Mutating a minibinder against the BTB domain of Kelch-like protein 36

The binder covered a surface of the rat Kelch-like protein 36 BTB domain made up of an exposed strand edge, the loop following it, and the nonpolar faces of neighboring helices. All structures here were computed, and every verdict on binding is a prediction drawn from a modelled interface, not a measurement.

Target sequence: CDVVLVVEEQQVPAHRNLLAVCSDYFNSMFTLGMREAFQKEVELVGTSYVGLKAVVDFLYSSELELDG

Starting binder, 94 residues: SPSSRLEIHLLRDPETGRYAAINFRYDKKTGKYEMVRILESPSFPFGNIPPKDEQRRQLRNDMLEIIRANRNGDKKARDAARDRAIKRLEEIRQ

Co-folded model of the target and the binder:
Amino acid sequence: CDVVLVVEEQQVPAHRNLLAVCSDYFNSMFTLGMREAFQKEVELVGTSYVGLKAVVDFLYSSELELDG
Amino acid sequence: SPSSRLEIHLLRDPETGRYAAINFRYDKKTGKYEMVRILESPSFPFGNIPPKDEQRRQLRNDMLEIIRANRNGDKKARDAARDRAIKRLEEIRQ
Repeated sequence: CDVVLVVEEQQVPAHRNLLAVCSDYFNSMFTLGMREAFQKEVELVGTSYVGLKAVVDFLYSSELELDG
Repeated sequence: SPSSRLEIHLLRDPETGRYAAINFRYDKKTGKYEMVRILESPSFPFGNIPPKDEQRRQLRNDMLEIIRANRNGDKKARDAARDRAIKRLEEIRQ
């Protein structure tokens, strides 16, 4: 993993490439500034760990099915 | 950099139902925030939860003013709201 999302003091490790390909939101975030693009930890405020984890798990499940 | 951290504040505007995010850079060495980017989206995949106390509610209101002023092209109002939001972010860290 090359990035850690931090929500409610909990960590969700992920890959920038997967997040960017699957979400215009993350694609915009990771392609806009060089310093922002290389931050190891990204804190999200205003959302829940449960919601974020569910979305991230869904993205990884969908990527594995495409490869399979 | 190791002293610097990206902190993203996720927002829903209750008047329009639109979603937005404001990206801040926080420098651990200086304790200072800098607003880096404003993003608008028709939806967030992550949900949106209410602020936990009055100070964070006031911060959210300042951030909504940033979003609304930016949408309207009102740079003076945007920058004033940005300065208030940054001051409050720094107070919360204290």

At the start, the binder's first strand paired with the target's edge through backbone hydrogen bonds to E43 and V45, while a binder loop lay against target G46, T47 and nearby helices. Each mutant was compared with the parent sequence, the best design up to that point. All mutations were in the binder.

Mutant 1. With N48->V, predicted affinity rose. In the binder's loop, asparagine had hydrogen-bonded to the backbone of target G46, whereas valine only grazed that residue. The contacts did not explain the gain, although they suggested that the hydrogen bond was dispensable. This mutant became the parent sequence.

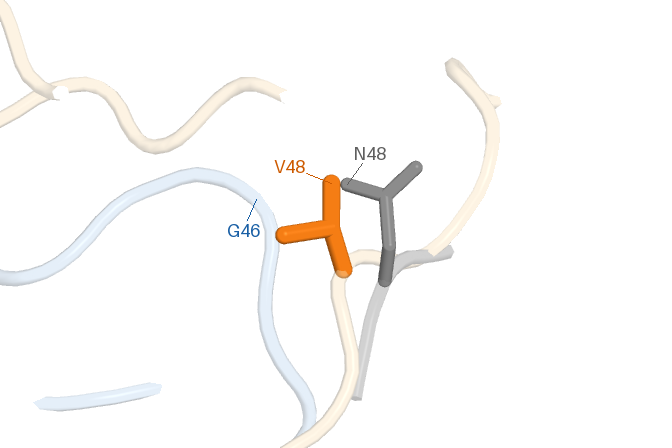
N48->V beside target G46, with the old side chain in gray, the new one in orange and the target in blue. Each close-up shows one of several predicted models, with close polar atoms joined by dashes; the text follows the consensus of the predictions, so the two can differ.

Mutant 2. G47->A and I49->V together left predicted binding unchanged. These loop positions kept their backbone hydrogen bonds to target T47 and G46, respectively, though the shorter valine no longer reached target S48. Main-chain bonds can survive a change of side chain, which may explain the tolerance. Neither mutation was kept.

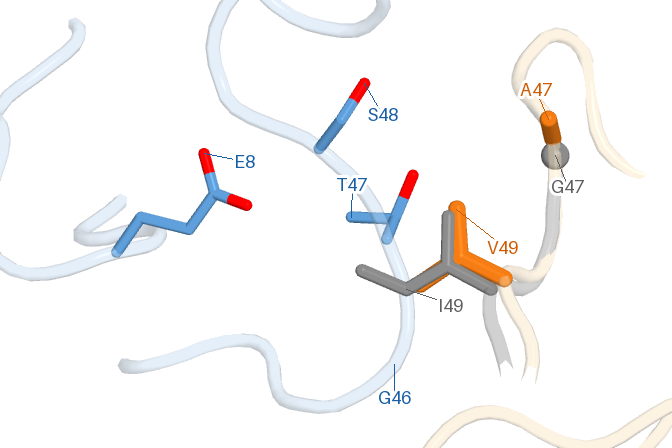
G47->A and I49->V with target E8, G46, T47 and S48.

Mutant 3. After I8->L, the modelled interface deteriorated. Isoleucine, in the first strand, had nestled against target M29, V42 and L44. Leucine preserved the backbone pairing but touched only L44 of that group. The two residues are isomers, so shape probably mattered more than hydrophobicity here. I8 stayed.

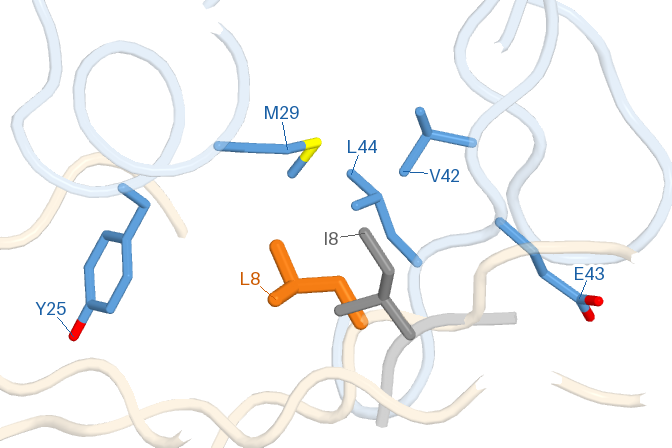
I8->L among target Y25, M29, V42, E43 and L44.

Mutant 4. Combining L10->M with N23->K sharply reduced predicted binding. Methionine kept the first strand's backbone bond to target V45 and added contacts with target Y25 and L44. On the second strand, asparagine had merely brushed target E36, while lysine formed a salt bridge with it and hydrogen-bonded to the backbone of target M29 and T31. These added contacts did not account for the loss, and neither mutation could be blamed individually. Both were discarded.

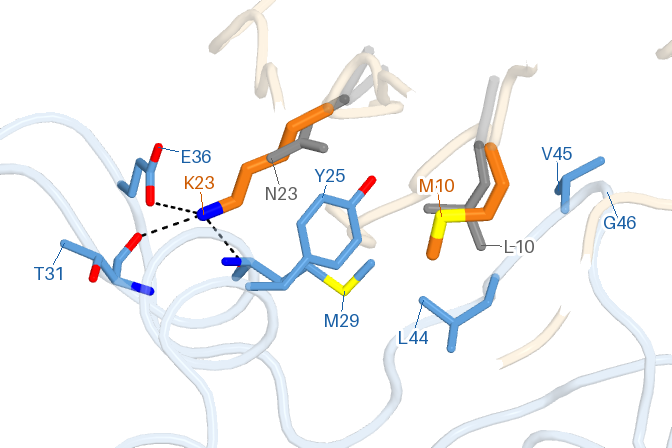
L10->M and N23->K with target Y25, M29, T31, E36, L44 and V45.

Mutant 5. Predicted affinity held steady with I49->N. Like isoleucine, asparagine bonded through its backbone to target G46 and rested against G46 and T47, though it lost touch with target S48. This loop position apparently did not need a nonpolar side chain. The parent sequence was retained.

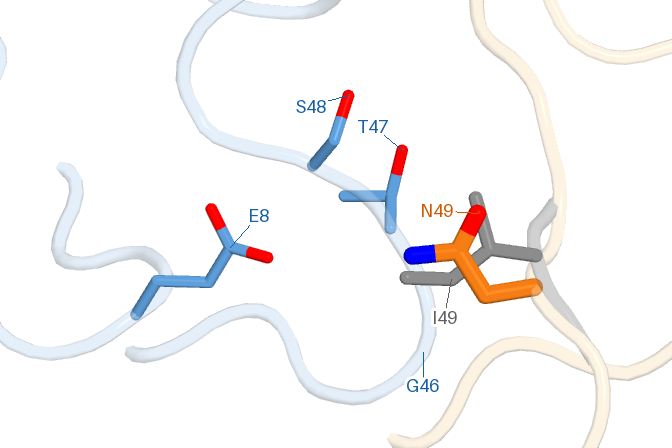
I49->N near target E8, G46, T47 and S48.

Mutant 6. I8->K lowered predicted affinity. Lysine maintained the strand pairing and still reached target M29, V42 and L44. Its positive charge, however, had no salt-bridge partner among those nonpolar residues, and the cost of shedding water from it was a plausible reason for the decline. The mutation was dropped.

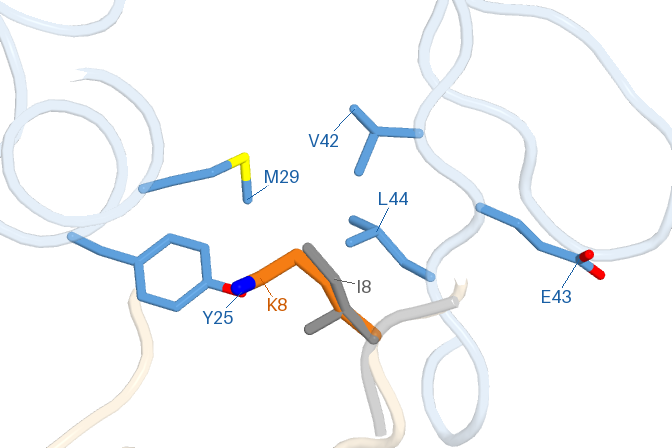
I8->K with target Y25, M29, V42, E43 and L44.

Mutant 7. For F46->L, the modelled interface was neither better nor worse. The loop phenylalanine had lain against target F26, T47 and L52, and leucine exchanged the F26 contact for one with target V55. This hydrophobic patch seemed to accept an aliphatic side chain as readily as a ring. F46 remained.

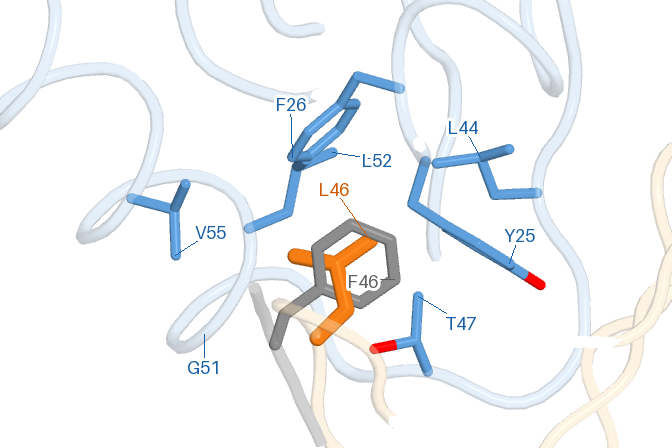
F46->L with target Y25, F26, T47, L52 and V55.

Mutant 8. When R25->Y was paired with L39->F, the modelled interface improved. On the binder's second strand, arginine had made no lasting target contact, but tyrosine settled against target R35 and Q39. On the third strand, leucine had touched target M29, whereas phenylalanine met target Y25 and S28. Binder I8 also gained contact with target Y25, and binder N23 hydrogen-bonded to it. The rings may have covered the surface more fully, but their contributions could not be separated. Both entered the parent sequence.

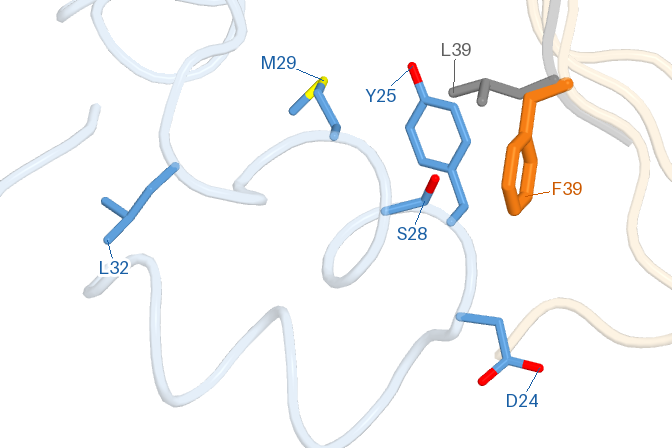
L39->F with target D24, Y25, S28, M29 and L32.

Mutant 9. F39->L with P45->F made no appreciable difference to predicted binding. Leucine kept the contact with target Y25 but lost S28. In the loop, proline had touched only target S23, while phenylalanine also reached C22, F26 and V55, and binder F46 lost its own V55 contact. Gains and losses may have cancelled, or both changes may have been neutral. Neither was carried forward.

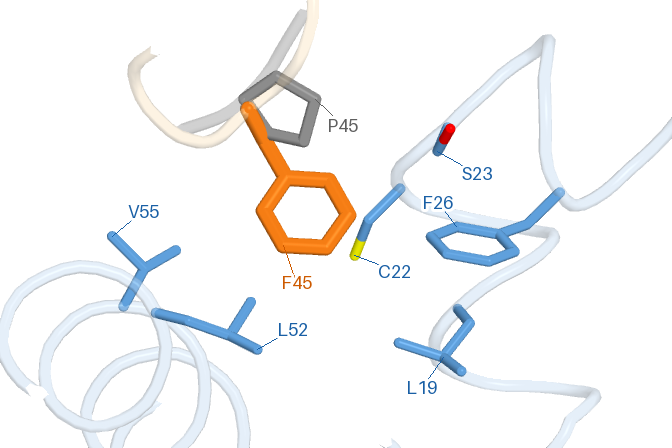
P45->F with target L19, C22, S23, F26, L52 and V55.

Mutant 10. S4->D left predicted affinity where it was. Serine, early in the first strand, had skimmed target R35 and Q39, and aspartate made a salt bridge with R35. Ion pairs often gain little over the interactions each charge already has with water, which may have been the case here. S4 was kept.

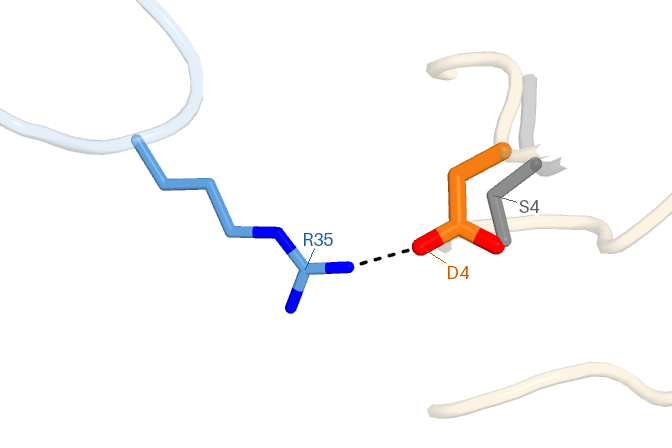
S4->D beside target R35.

Mutant 11. Predicted affinity fell steeply with L6->H and E7->K. In the first strand, histidine retained leucine's backbone bond to target E43 and its contacts with E36 and Q39, but traded nonpolar V42 for R35. Lysine replaced a like-charge pairing with target E43 by a salt bridge, while losing contact with V45. Binder I8, A21 and N23 also lost interactions with target Y25. Disturbed packing may have outweighed the better charge match, though neither mutation was tested alone. Both were rejected.

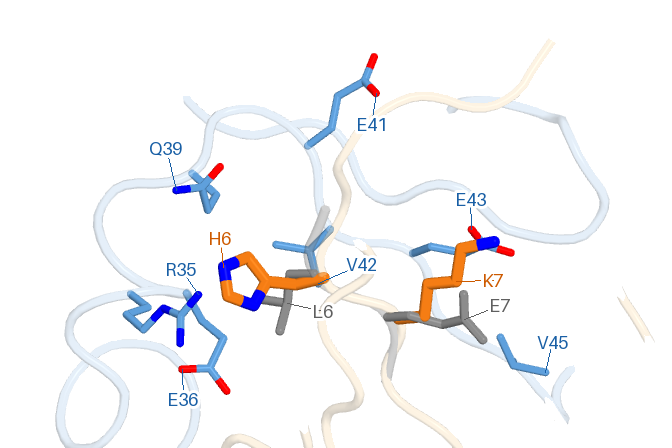
L6->H and E7->K with target R35, E36, Q39, V42, E43 and V45.

Mutant 12. With E7->Q and I8->M, predicted binding was essentially unchanged. Glutamine removed the like-charge pairing and hydrogen-bonded to target E43. Methionine kept the backbone bonds and the contacts with target M29 and L44, but lost target Y25 and V42. Being uncharged and still reaching M29, it may have fitted better than lysine or leucine, although glutamine could have masked a cost. The parent sequence stood.

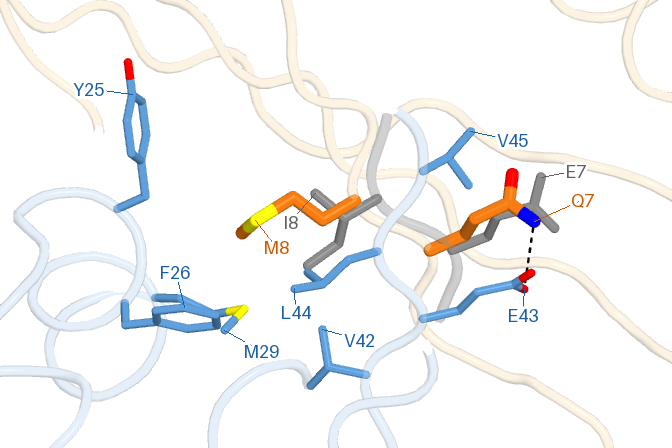
E7->Q and I8->M with target Y25, M29, V42, E43, L44 and V45.

Mutant 13. A21->L improved predicted binding. Alanine on the second strand had already touched target Y25, and the larger leucine probably covered more of that ring. Elsewhere, binder F44 gained contact with target F26, binder F46 with target L5, and binder Y25 hydrogen-bonded to the backbone of target R35. L21 joined the parent sequence.

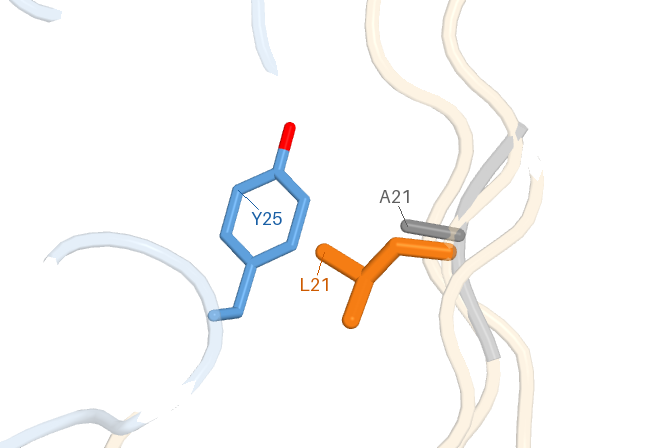
A21->L beside target Y25.

Mutant 14. The modelled interface deteriorated badly after N23->Y. Asparagine had touched and hydrogen-bonded to target Y25. Tyrosine instead lay against target M29 and L32, bonding to the M29 backbone. Binder I8 lost target Y25, and binder Y25 lost its bonds to the backbone of target R35 and E36. As possibly with lysine earlier, a long side chain reaching toward M29 seemed to unsettle the fit. N23 was retained.

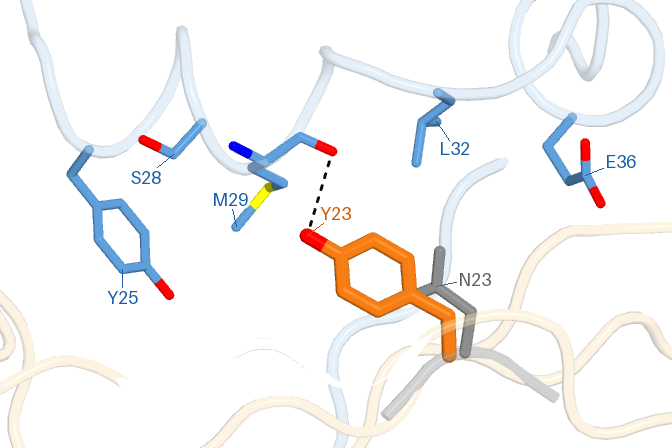
N23->Y with target Y25, S28, M29, L32 and E36.

Mutant 15. Predicted binding was reduced by F39->I. Isoleucine still touched target Y25 but not S28, and binder I8, P45 and F46 lost contacts with target M29, S23 and L5, respectively. Leucine had also lacked the S28 contact without a net penalty, albeit alongside P45->F, so isoleucine's branching near the backbone may have been the problem. F39 stayed.

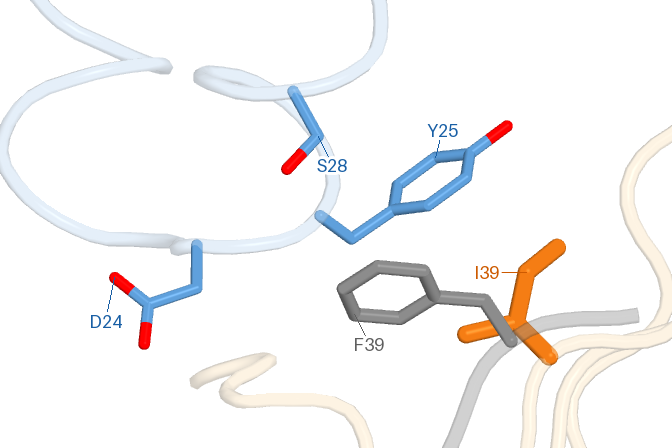
F39->I with target D24, Y25 and S28.

Mutant 16. L6->F together with L10->V caused a large fall in predicted affinity. Valine preserved the backbone bond to target V45. Phenylalanine, like histidine before it, touched target R35 in place of V42, and it also lost the backbone bond to target E43. A ring at binder position 6 may have suited the strand pairing poorly, but a contribution from valine could not be excluded. Neither was adopted.

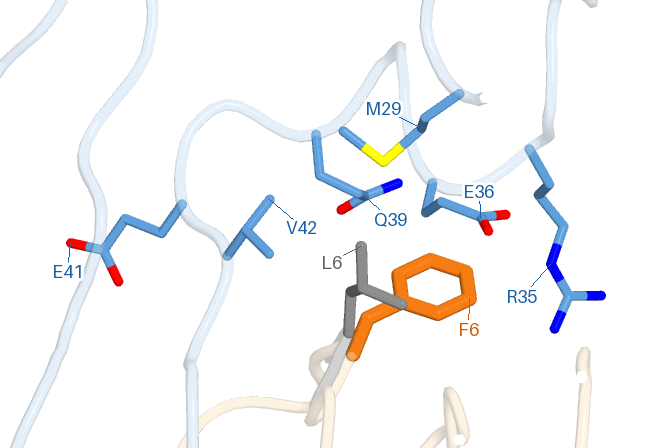
L6->F with target M29, R35, E36, Q39, E41 and V42.

Mutant 17. Following I49->T, the modelled interface was about the same. Threonine kept the backbone bond to target G46 and the contacts with T47 and S48, and added a side-chain hydrogen bond to the G46 backbone. As with valine and asparagine, the main chain appeared to be what counted. I49 was left in place.

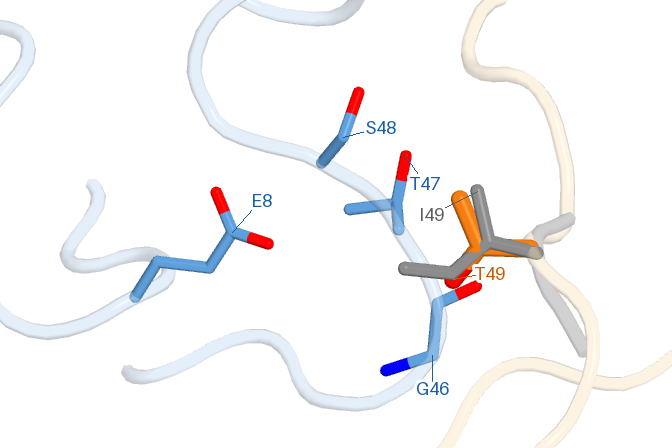
I49->T with target E8, G46, T47 and S48.

The best design overall was mutant 13, carrying A21->L, R25->Y, L39->F and N48->V. Its predicted binding was far better than that of the starting binder, and its interface was modelled with confidence.

Final binder: SPSSRLEIHLLRDPETGRYALINFYYDKKTGKYEMVRIFESPSFPFGVIPPKDEQRRQLRNDMLEIIRANRNGDKKARDAARDRAIKRLEEIRQ

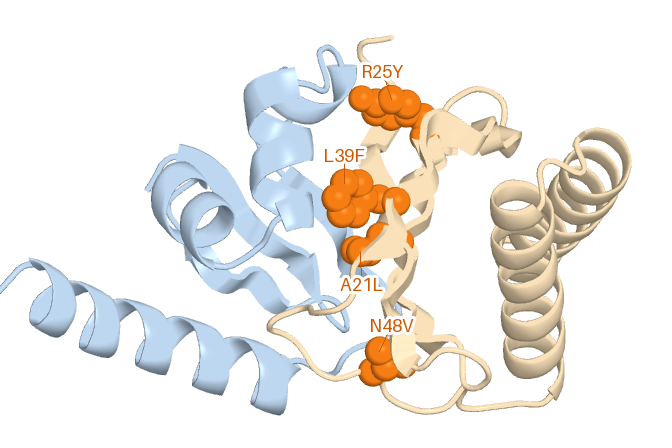
The final complex, with the target in pale blue, the binder in pale orange and side chains that differ from the start as orange spheres.

For this target, the predictions favored an intact pairing of binder L6, I8 and L10 with the backbone of target E43 and V45, with leucine at 6 and an uncharged, well-fitting side chain at 8 against target M29, V42 and L44. Around target Y25, they favored nonpolar cover from binder L21 and F39 and a compact polar residue at 23. Binder Y25, introduced together with F39, lay along target R35 and Q39. In the loop, they favored valine over asparagine at 48, accepted phenylalanine or leucine at 46 against the hydrophobic patch around target L52, and tolerated varied side chains at 49, whose backbone held target G46.

The predictions argued against leucine or lysine at binder position 8, tyrosine at 23 and isoleucine at 39. Rings at 6 and lysine at 23 were also suspect, although they appeared only in double mutants. Added salt bridges and hydrogen bonds were no guarantee of a predicted gain, and were best judged by whether the surrounding packing survived.